# An antibody Fv against elongation factor 1-beta

The target is elongation factor 1-beta from Thermoprotei: MAKVLVSMKINPADENVDLDKLVQKIKEKLPKEYEVVKHEKTYVAFGLYALRLYVVMPEEFEGGTEQIEKFLTDMPEIASIDIDYVSRTEAFG

The starting Fv, numbered sequentially along each chain: VH: QVQLVQSGAEVKKPGSSVKVSCKASGGTSDVLLTHWVRQAPGQGLEYLGYILPVFDETNYNEKFKGRVTITADKSTSTAYMELSSLRSEDTAVYYCARDRNDYGSGSLYYWGQGTMVTVSS VL: DVVMTQSPLSLPVTLGQPASISCRSSQSLLGGKGNTYLYWFQQRPGQSPRRLIYKASNRDSGVPDRFSGSGSGTDFTLKISRVEAEDVGVYYCMQDLSLPYTFGQGTKLEIK

Co-folded model of the target and the binder:
Amino acid sequence: MAKVLVSMKINPADENVDLDKLVQKIKEKLPKEYEVVKHEKTYVAFGLYALRLYVVMPEEFEGGTEQIEKFLTDMPEIASIDIDYVSRTEAFG
Amino acid sequence: QVQLVQSGAEVKKPGSSVKVSCKASGGTSDVLLTHWVRQAPGQGLEYLGYILPVFDETNYNEKFKGRVTITADKSTSTAYMELSSLRSEDTAVYYCARDRNDYGSGSLYYWGQGTMVTVSS
Amino acid sequence: DVVMTQSPLSLPVTLGQPASISCRSSQSLLGGKGNTYLYWFQQRPGQSPRRLIYKASNRDSGVPDRFSGSGSGTDFTLKISRVEAEDVGVYYCMQDLSLPYTFGQGTKLEIK
């Protein structure tokens, strides 16, 4: 079954945010239509890291990415997110 | 505003191989899902397959099974298509294409300029 | 493989007149949530294909509103309400419901 892969960059609220704990919190509380399939820490500058998150969702999901965007931006550990969409994948069907 | 720039035209002999490159620039993401499509002179479009590099996912049209290999180099945002055991009927323009970076907007929105591959003795 | 069949294969039109291109699929292109996995492309002479319509009826940004797509299931139509000189080229339908993606044979639109 085809899914949509979404890549996003999550900028933490400050350098004290534990990105490993943030990933686990997101996985535990993320709305059920979304699934985290990969994450990476990305160096930004001056010892600051951002979190790159890869999420799959159904291709025909009403509202698309709006629900996960609101979920993430409502978390106090997160300052902002930048979403890159990727195309369909058969790998997570 | 993704731009896909392909390598130049090639003339090949039967039985040899060709490797066509497709470099992505612009936009906000790395080389992700890249499709390959070809068009023989005066004929229609034919799908070859795709690669999704972040998960090493490939899929090939069974018509070309065993002869086509699609790879990618994420560090250079470049995808490659290699076709082996070339025959004269492989003479075609080879295109790379990508989906749009919007949810639900379907397949094959961005296209490279095409690479002419001529197979002749 | 899903077979896509276009008609006509050659379409001479007078400038300013409407044009209509038919595409039929060998199986339904309707997905589970009502989306239809049918696309239309234009290929002008010497150029790469350009997507015009996605998911049967949605016009891509920058595509003139004289182009419209319709249909569902197995029967689809691309219409041009008033043909202009720049519309000369070959038009392809395509499905992406299942792999491999498949294209129709193409319809060559010419100004007569």
């Amino acid at each position: 079954m085809a899914k949509v892969l979404v890549s996003m960059k999550i900028n933490p609220a400050d350098e004290n945010v534990d990105l490993d704990k943030l990933v686990q919190k997101i996985k535990e509380k993320l709305p059920k239509e979304y699934e985290v399939v990969k994450h990476e820490k990305t160096y930004v500058a001056f010892g600051l890291y951002a979190l790159r998150l890869y999420v799959v969702m159904p291709e025909e999901f009403e509202g698309g990415t709006e629900q996960i965007e609101k979920f993430l931006t409502d978390m106090p550990e997160i300052a902002s997110i930048d979403i890159d969409y990727v195309s369909r994948t058969e790998a997570f069907g | 505003q993704v731009q896909l720039v392909q390598s130049g035209a090639e003339v090949k002999k039967p039985g040899s191989s060709v490797k066509v490159s497709c470099k992505a620039s612009g936009g906000t993401s790395d080389v992700l899902l890249t499709h390959w499509v070809r068009q023989a002179p005066g004929q229609g479009l034919e799908y070859l397959g795709y690669i999704l590099p972040v998960f090493d996912e490939t899929n090939y049209n069974e018509k070309f099974k065993g002869r086509v290999t699609i790879t990618a180099d994420k560090s250079t945002s470049t995808a490659y298509m290699e076709l082996s055991s070339l025959r004269s009927e492989d003479t075609a323009v080879y295109y790379c294409a990508r989906d749009r970076n919007d949810y639900g907007s379907g397949s094959l929105y961005y296209w490279g300029q095409g690479t002419m591959v001529t197979v002749s003795s | 493989d899903v077979v896509m069949t276009q008609s006509p294969l050659s379409l001479p039109v007078t400038l300013g007149q409407p044009a209509s291109i038919s595409c039929r699929s060998s199986q339904s292109l309707l997905g589970g949530k009502g989306n239809t996995y049918l696309y239309w492309f234009q290929q002008r002479p010497g150029q790469s294909p350009r997507r015009l319509i996605y998911k049967a009826s949605n016009r891509d940004s920058g595509v003139p509103d004289r182009f419209s797509g319709s249909g569902s299931g197995t029967d689809f139509t691309l219409k041009i309400s008033r043909v202009e000189a720049e519309d000369v080229g070959v038009y392809y339908c395509m499905q992406d419901l299942s792999l491999p993606y498949t294209f129709g044979q193409g319809t060559k639109l010419e100004i007569k």

All structures and binding effects described here are computed predictions rather than measurements.

## CDR-H2 and CDR-H3

Round 1 makes VH F55L and E57K, and the modelled interface is about as good as before. Of the phenylalanine's partners, target L5, V37, K38 and F92, leucine keeps only K38, while lysine gives up hydrogen bonds to target T89, E90 and A91. New bonds elsewhere may compensate. The parent sequence stays.

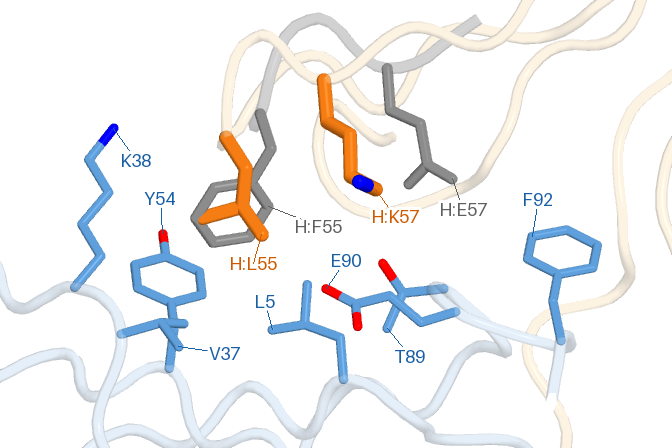
VH F55L and E57K near target L5, K38, T89 and F92, with old side chains gray, new ones orange and target residues blue. Dashes in these pictures mark polar contacts in a single prediction; the text counts only contacts that most of the models share.

In round 2, VH N101M with VL G32Y is expected to reduce affinity. The original asparagine rests against target Y85, and the glycine grazes target E60. The variant cannot be placed reliably, so the effect of either larger side chain is unclear.

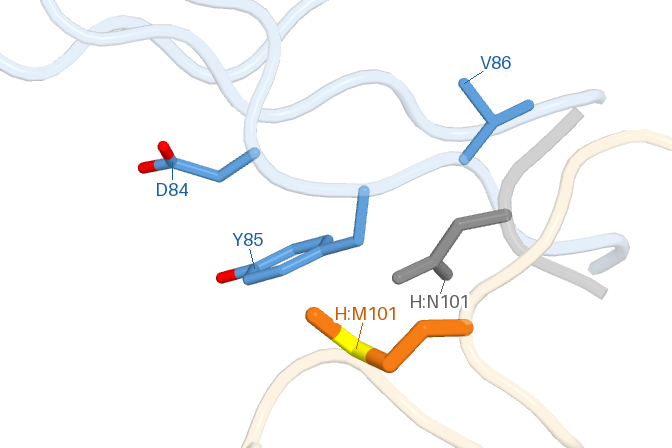
VH N101M beside target D84, Y85 and V86.

Round 3 combines VH V54L, E57K and Y103P, and the modelled interface deteriorates, leaving the pose uncertain. In the parent sequence, VH Y103 lies against target V4, M57 and G64 and hydrogen bonds to the nearby loop backbone. Proline has neither its reach nor its hydroxyl, making it a plausible, though not isolated, cause.

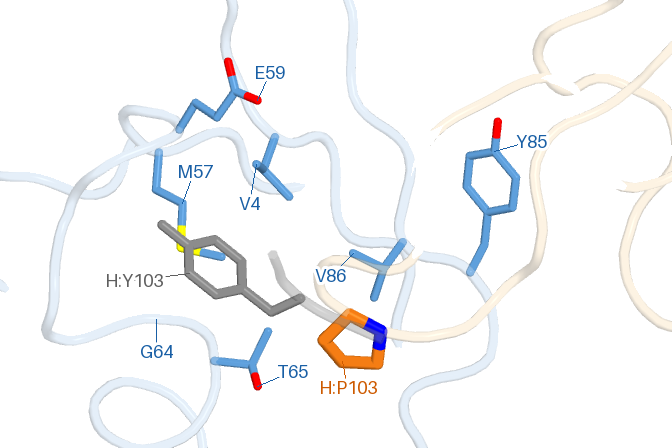
VH Y103P among target V4, M57, E59 and G64.

## Along the target strand from Y85 to T89

With VH L33D and VL G32S in round 4, the modelled interface improves, and both enter the parent sequence. Aspartate leaves the leucine's contact with target R88 and only brushes target S87; serine stays peripheral to target E60. The gain may be indirect, since VH N101 now hydrogen bonds to the backbone of target V86.

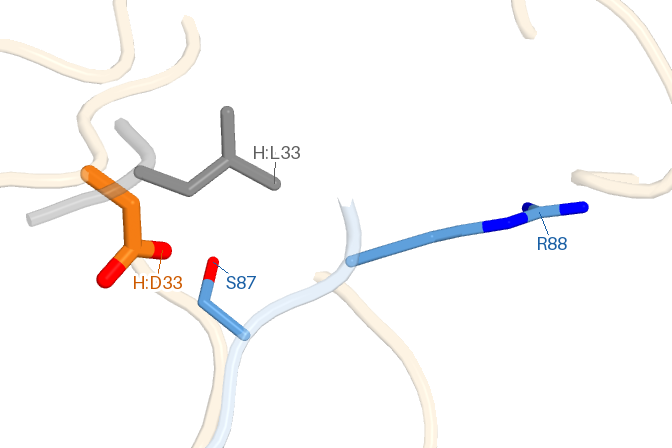
VH L33D beside target S87 and R88.

Round 5, VH N101W with VL L99K, is expected to reduce affinity. No dependable pose emerges. Tryptophan removes the small amide that bonds to target V86, which may matter, but lysine simultaneously replaces a leucine lying against target E90.

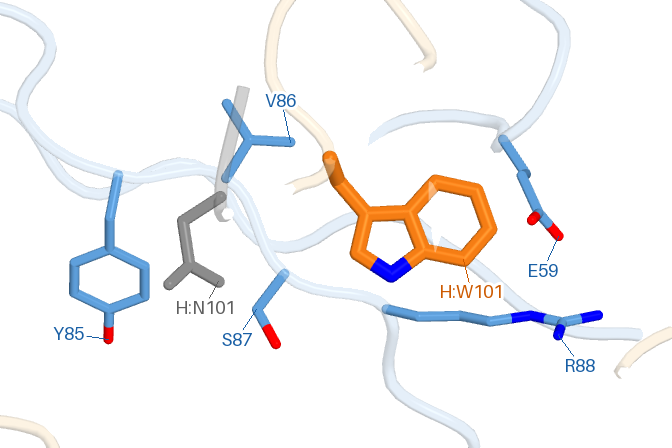
VH N101W laid onto the earlier pose, near target Y85, V86 and S87.

Round 6 brings VH T28S, L32H and D99N, which are expected to enhance affinity greatly and are all carried forward. Previously these positions made little or no contact. Now the VH S28 backbone hydrogen bonds to target Y85, histidine to target S87, and asparagine to the backbone of target R88. VH D33 also takes over from VH E57 in bonding to target T89. This strand seems to suit polar partners, although no single replacement can be credited.

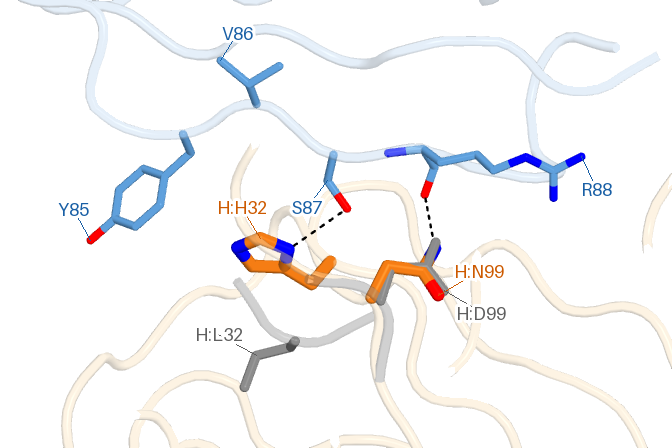
VH L32H and D99N along target Y85 to R88, with the old binder laid onto the new pose.

After VH S28Y and S107D in round 7, the modelled interface deteriorates sharply. Aspartate turns a hydrogen bond with target R88 into a salt bridge, but position 28 loses its bond to target Y85 and VH H32 leaves target S87. The charge pair apparently cannot make up for those losses.

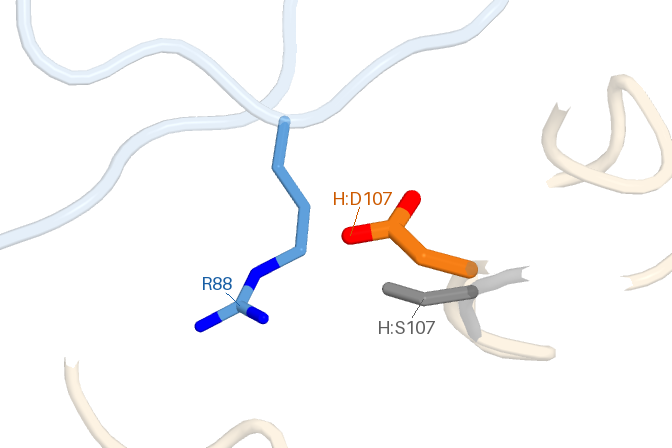
VH S107D and target R88, with the old binder laid onto the new pose.

Round 8 pairs VH D33K with VL L99K and is expected to reduce affinity severely. The aspartate had bonded to target T89 and the E90 backbone, with the leucine also touching E90. A lysine side chain cannot accept hydrogen bonds, a possible explanation that the uncertain pose cannot confirm.

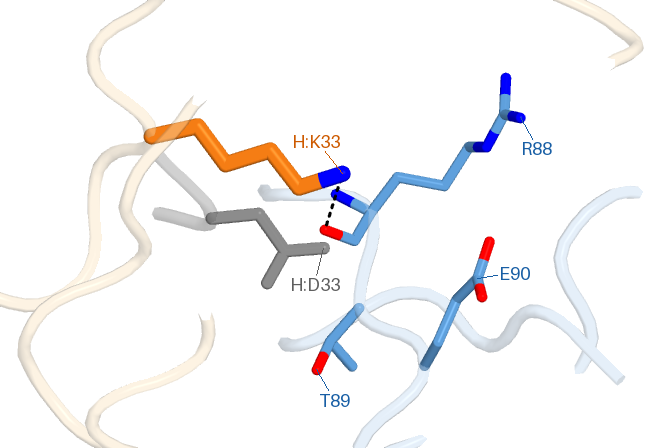
VH D33K near target R88, T89 and E90.

Round 9 introduces VH S28L, D33M and R100F, and the modelled interface deteriorates markedly. Methionine touches target T89 and E90 without the aspartate's hydrogen bonds, and leucine loses target Y85. The VH F100 backbone gains a bond to target S87 as VH H32 loses its own. Nonpolar contact seems a poor substitute for this polar network.

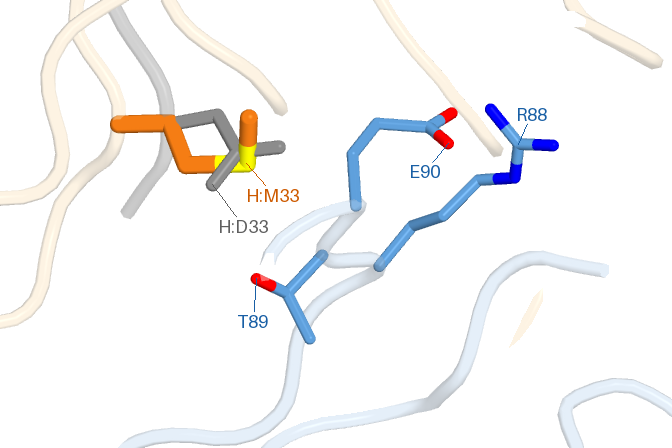
VH D33M near target R88, T89 and E90.

## Aromatic contacts and the polar center

In round 10, VH F55L and Y103P are expected to reduce affinity substantially. Leucine lets go of target V37 and K38, while proline reaches only target T65 and V86 and loses the tyrosine's hydrogen bonds. The pose shifts, suggesting that one or both aromatic rings help seat the Fv.

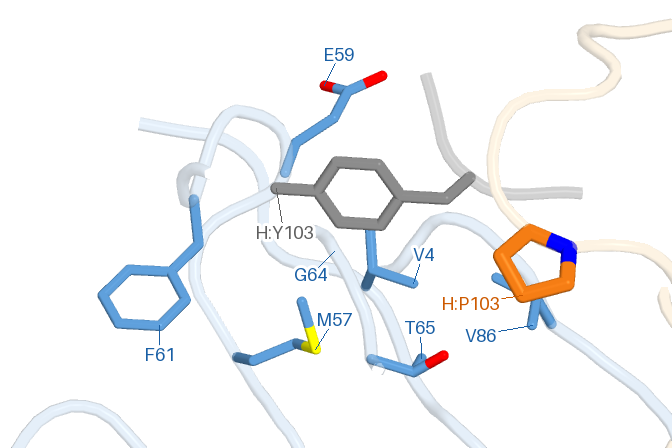
VH Y103P among target V4, M57, T65 and V86.

Round 11 tries VH D33E and T34V with VL L97F; predicted affinity is essentially unchanged, and the parent sequence stands. Glutamate preserves the bonds to target T89 and E90, so either carboxylate length appears to serve. VH position 34 remains out of contact, and phenylalanine meets target M1 as leucine did.

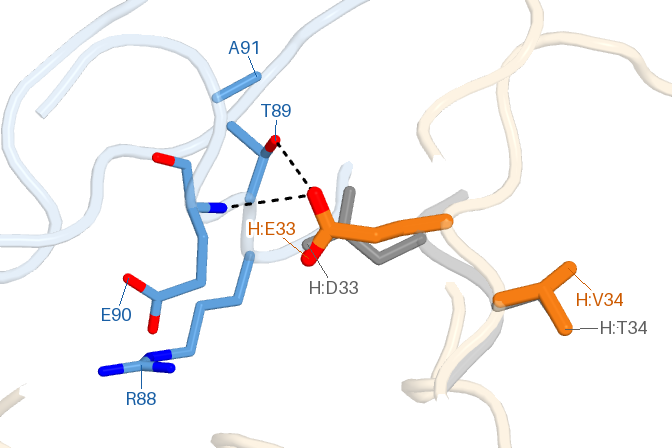
VH D33E and T34V with target R88 to A91.

With VH Y103W and G106E in round 12, the modelled interface deteriorates badly, and the Fv has no reliable placement. Tryptophan may not fit the tyrosine's site by target V4 and M57. Alternatively, glutamate may crowd or repel target E59, which glycine only skimmed.

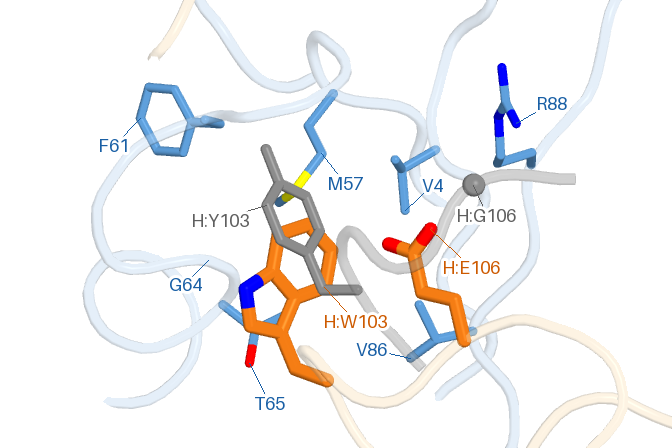
VH Y103W and G106E with target V4, M57, V86 and R88.

## The CDR-H2 edge and the surroundings of CDR-H3

Round 13 makes VH V54L and E57K, which are expected to enhance affinity and join the parent sequence. The longer leucine keeps target Y54 and also reaches target K38, while lysine retains contact with target A91. Unlike in rounds 1 and 3, VH E57 has no hydrogen bonds to the target left to lose, which may make it cheaper to replace. VH Y103, removed in round 3, is also intact.

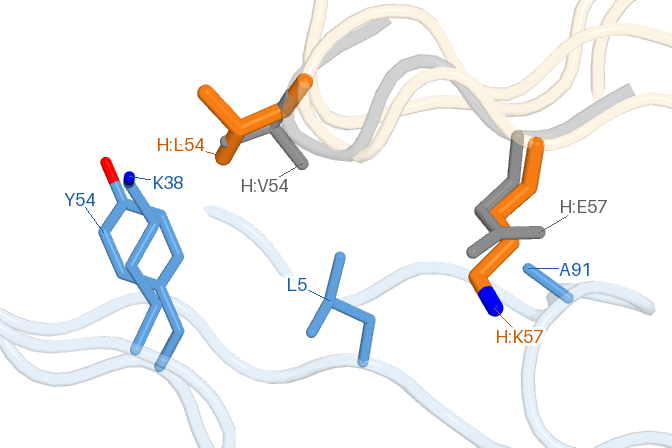
VH V54L and E57K with target L5, K38, Y54 and A91.

In round 14, VH R100Y and S107E with VL Y37K are expected to reduce affinity strongly. The arginine made little contact, but serine bonded to target R88, and the VL tyrosine lay against target E59 and E60, bonding to the latter. The new charges look complementary, yet no trustworthy pose results, so the cause is unresolved.

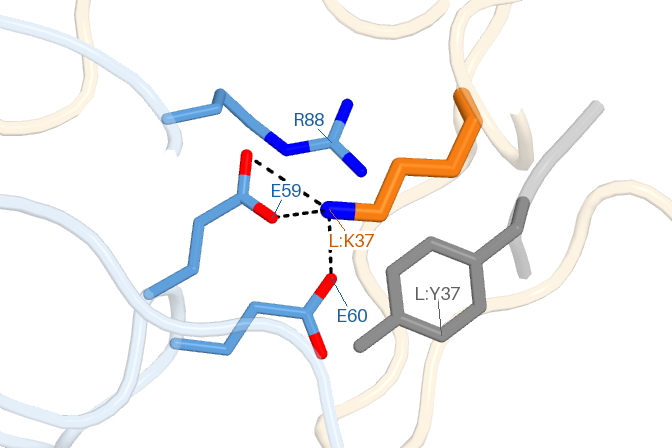
VL Y37K near target E59, E60 and R88.

Round 15 introduces VH T34I and G104K; the modelled interface improves, and both are kept. Neither position steadily contacts the target before or after. Elsewhere, the VH V31 backbone gains a bond to target S87 and CDR-H2 makes more contact with target F92, while VH Y103 loses bonds to the target backbone. Altered loop positioning is possible, but the contacts offer no direct explanation.

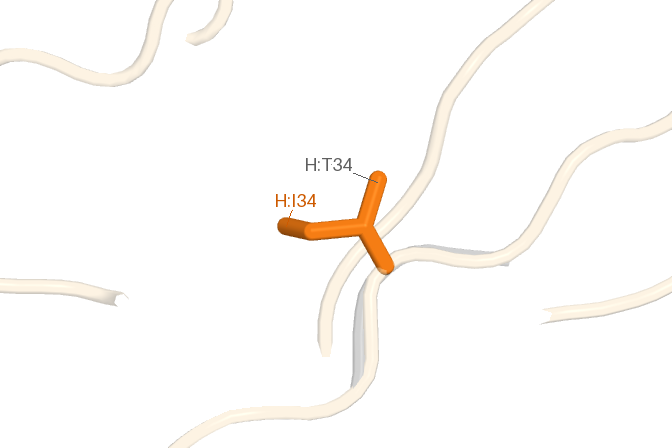
VH T34I, with no target residue close enough to draw.

## CDR-H1 and the tip of CDR-H2

Under VH H32W and D33F in round 16, the modelled interface deteriorates greatly. Tryptophan loses the histidine's hold on target S87, and phenylalanine touches target T89 without the aspartate's hydrogen bonds. Large, mostly nonpolar rings seem ill suited to these hydroxyl-bearing partners.

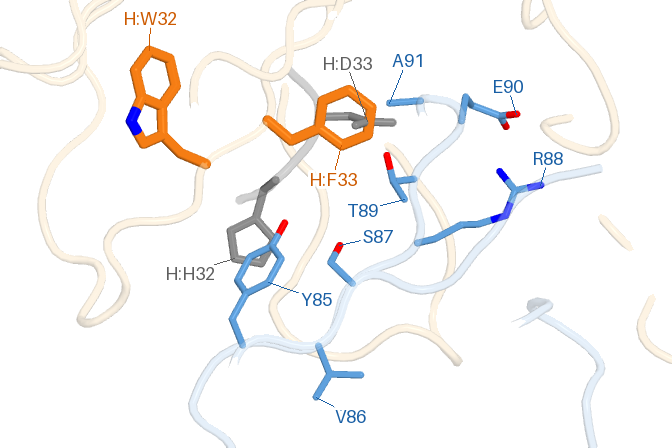
VH H32W and D33F along target Y85 to A91.

Round 17, VH H32N with F55L, is expected to reduce affinity. Asparagine keeps the hydrogen bond to target S87 but not the histidine's packing, and leucine holds target V37 and F92 while losing L5 and K38. Either loss could matter; F55L was tolerated in a different setting in round 1.

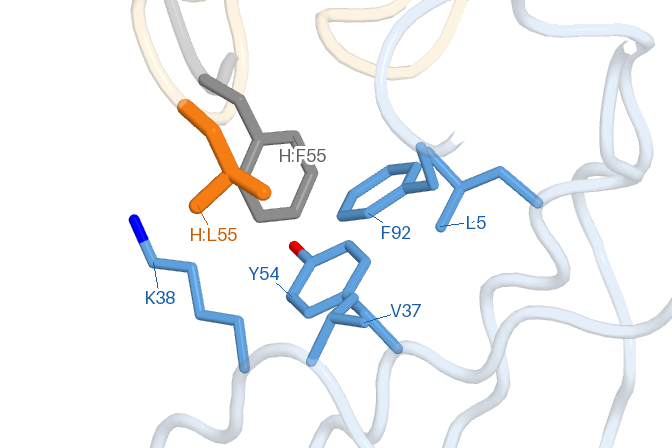
VH F55L among target L5, V37, K38 and F92.

## What the target wants from a binder

The best design comes from round 15 and is expected to enhance affinity greatly over the start. It carries VH T28S, L32H, L33D, T34I, V54L, E57K, D99N and G104K, plus VL G32S.

Its sequence is: VH: QVQLVQSGAEVKKPGSSVKVSCKASGGSSDVHDIHWVRQAPGQGLEYLGYILPLFDKTNYNEKFKGRVTITADKSTSTAYMELSSLRSEDTAVYYCARNRNDYKSGSLYYWGQGTMVTVSS VL: DVVMTQSPLSLPVTLGQPASISCRSSQSLLGSKGNTYLYWFQQRPGQSPRRLIYKASNRDSGVPDRFSGSGSGTDFTLKISRVEAEDVGVYYCMQDLSLPYTFGQGTKLEIK

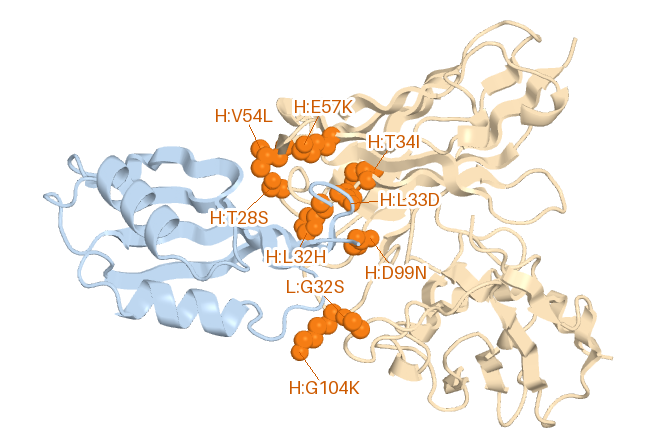
The final complex, with the target pale blue, the binder pale orange and side chains that differ from the start as orange spheres.

The predictions favor hydrogen-bonding partners along target D84 to E90: histidine at VH 32, a carboxylate at VH 33, and asparagines at VH 99 and 101. Target R88 is met by VH S107 and VL D96, and the acidic target pair E59 and E60 by VL S32, K33, Y37 and K55.

On either side they favor hydrophobic packing, with VH L52, L54 and F55 covering target L5, V37, K38, Y54 and F92, and VH Y103 beside target V4, M57 and V86.

They disfavor designs with bulky residues at VH 28 or 101, a nonpolar or positive side chain at VH 33, proline or tryptophan at VH 103, or charges replacing the neutral hydrogen bonders VH S107 and VL Y37. Because every round changes several residues, these preferences for individual positions remain inferences.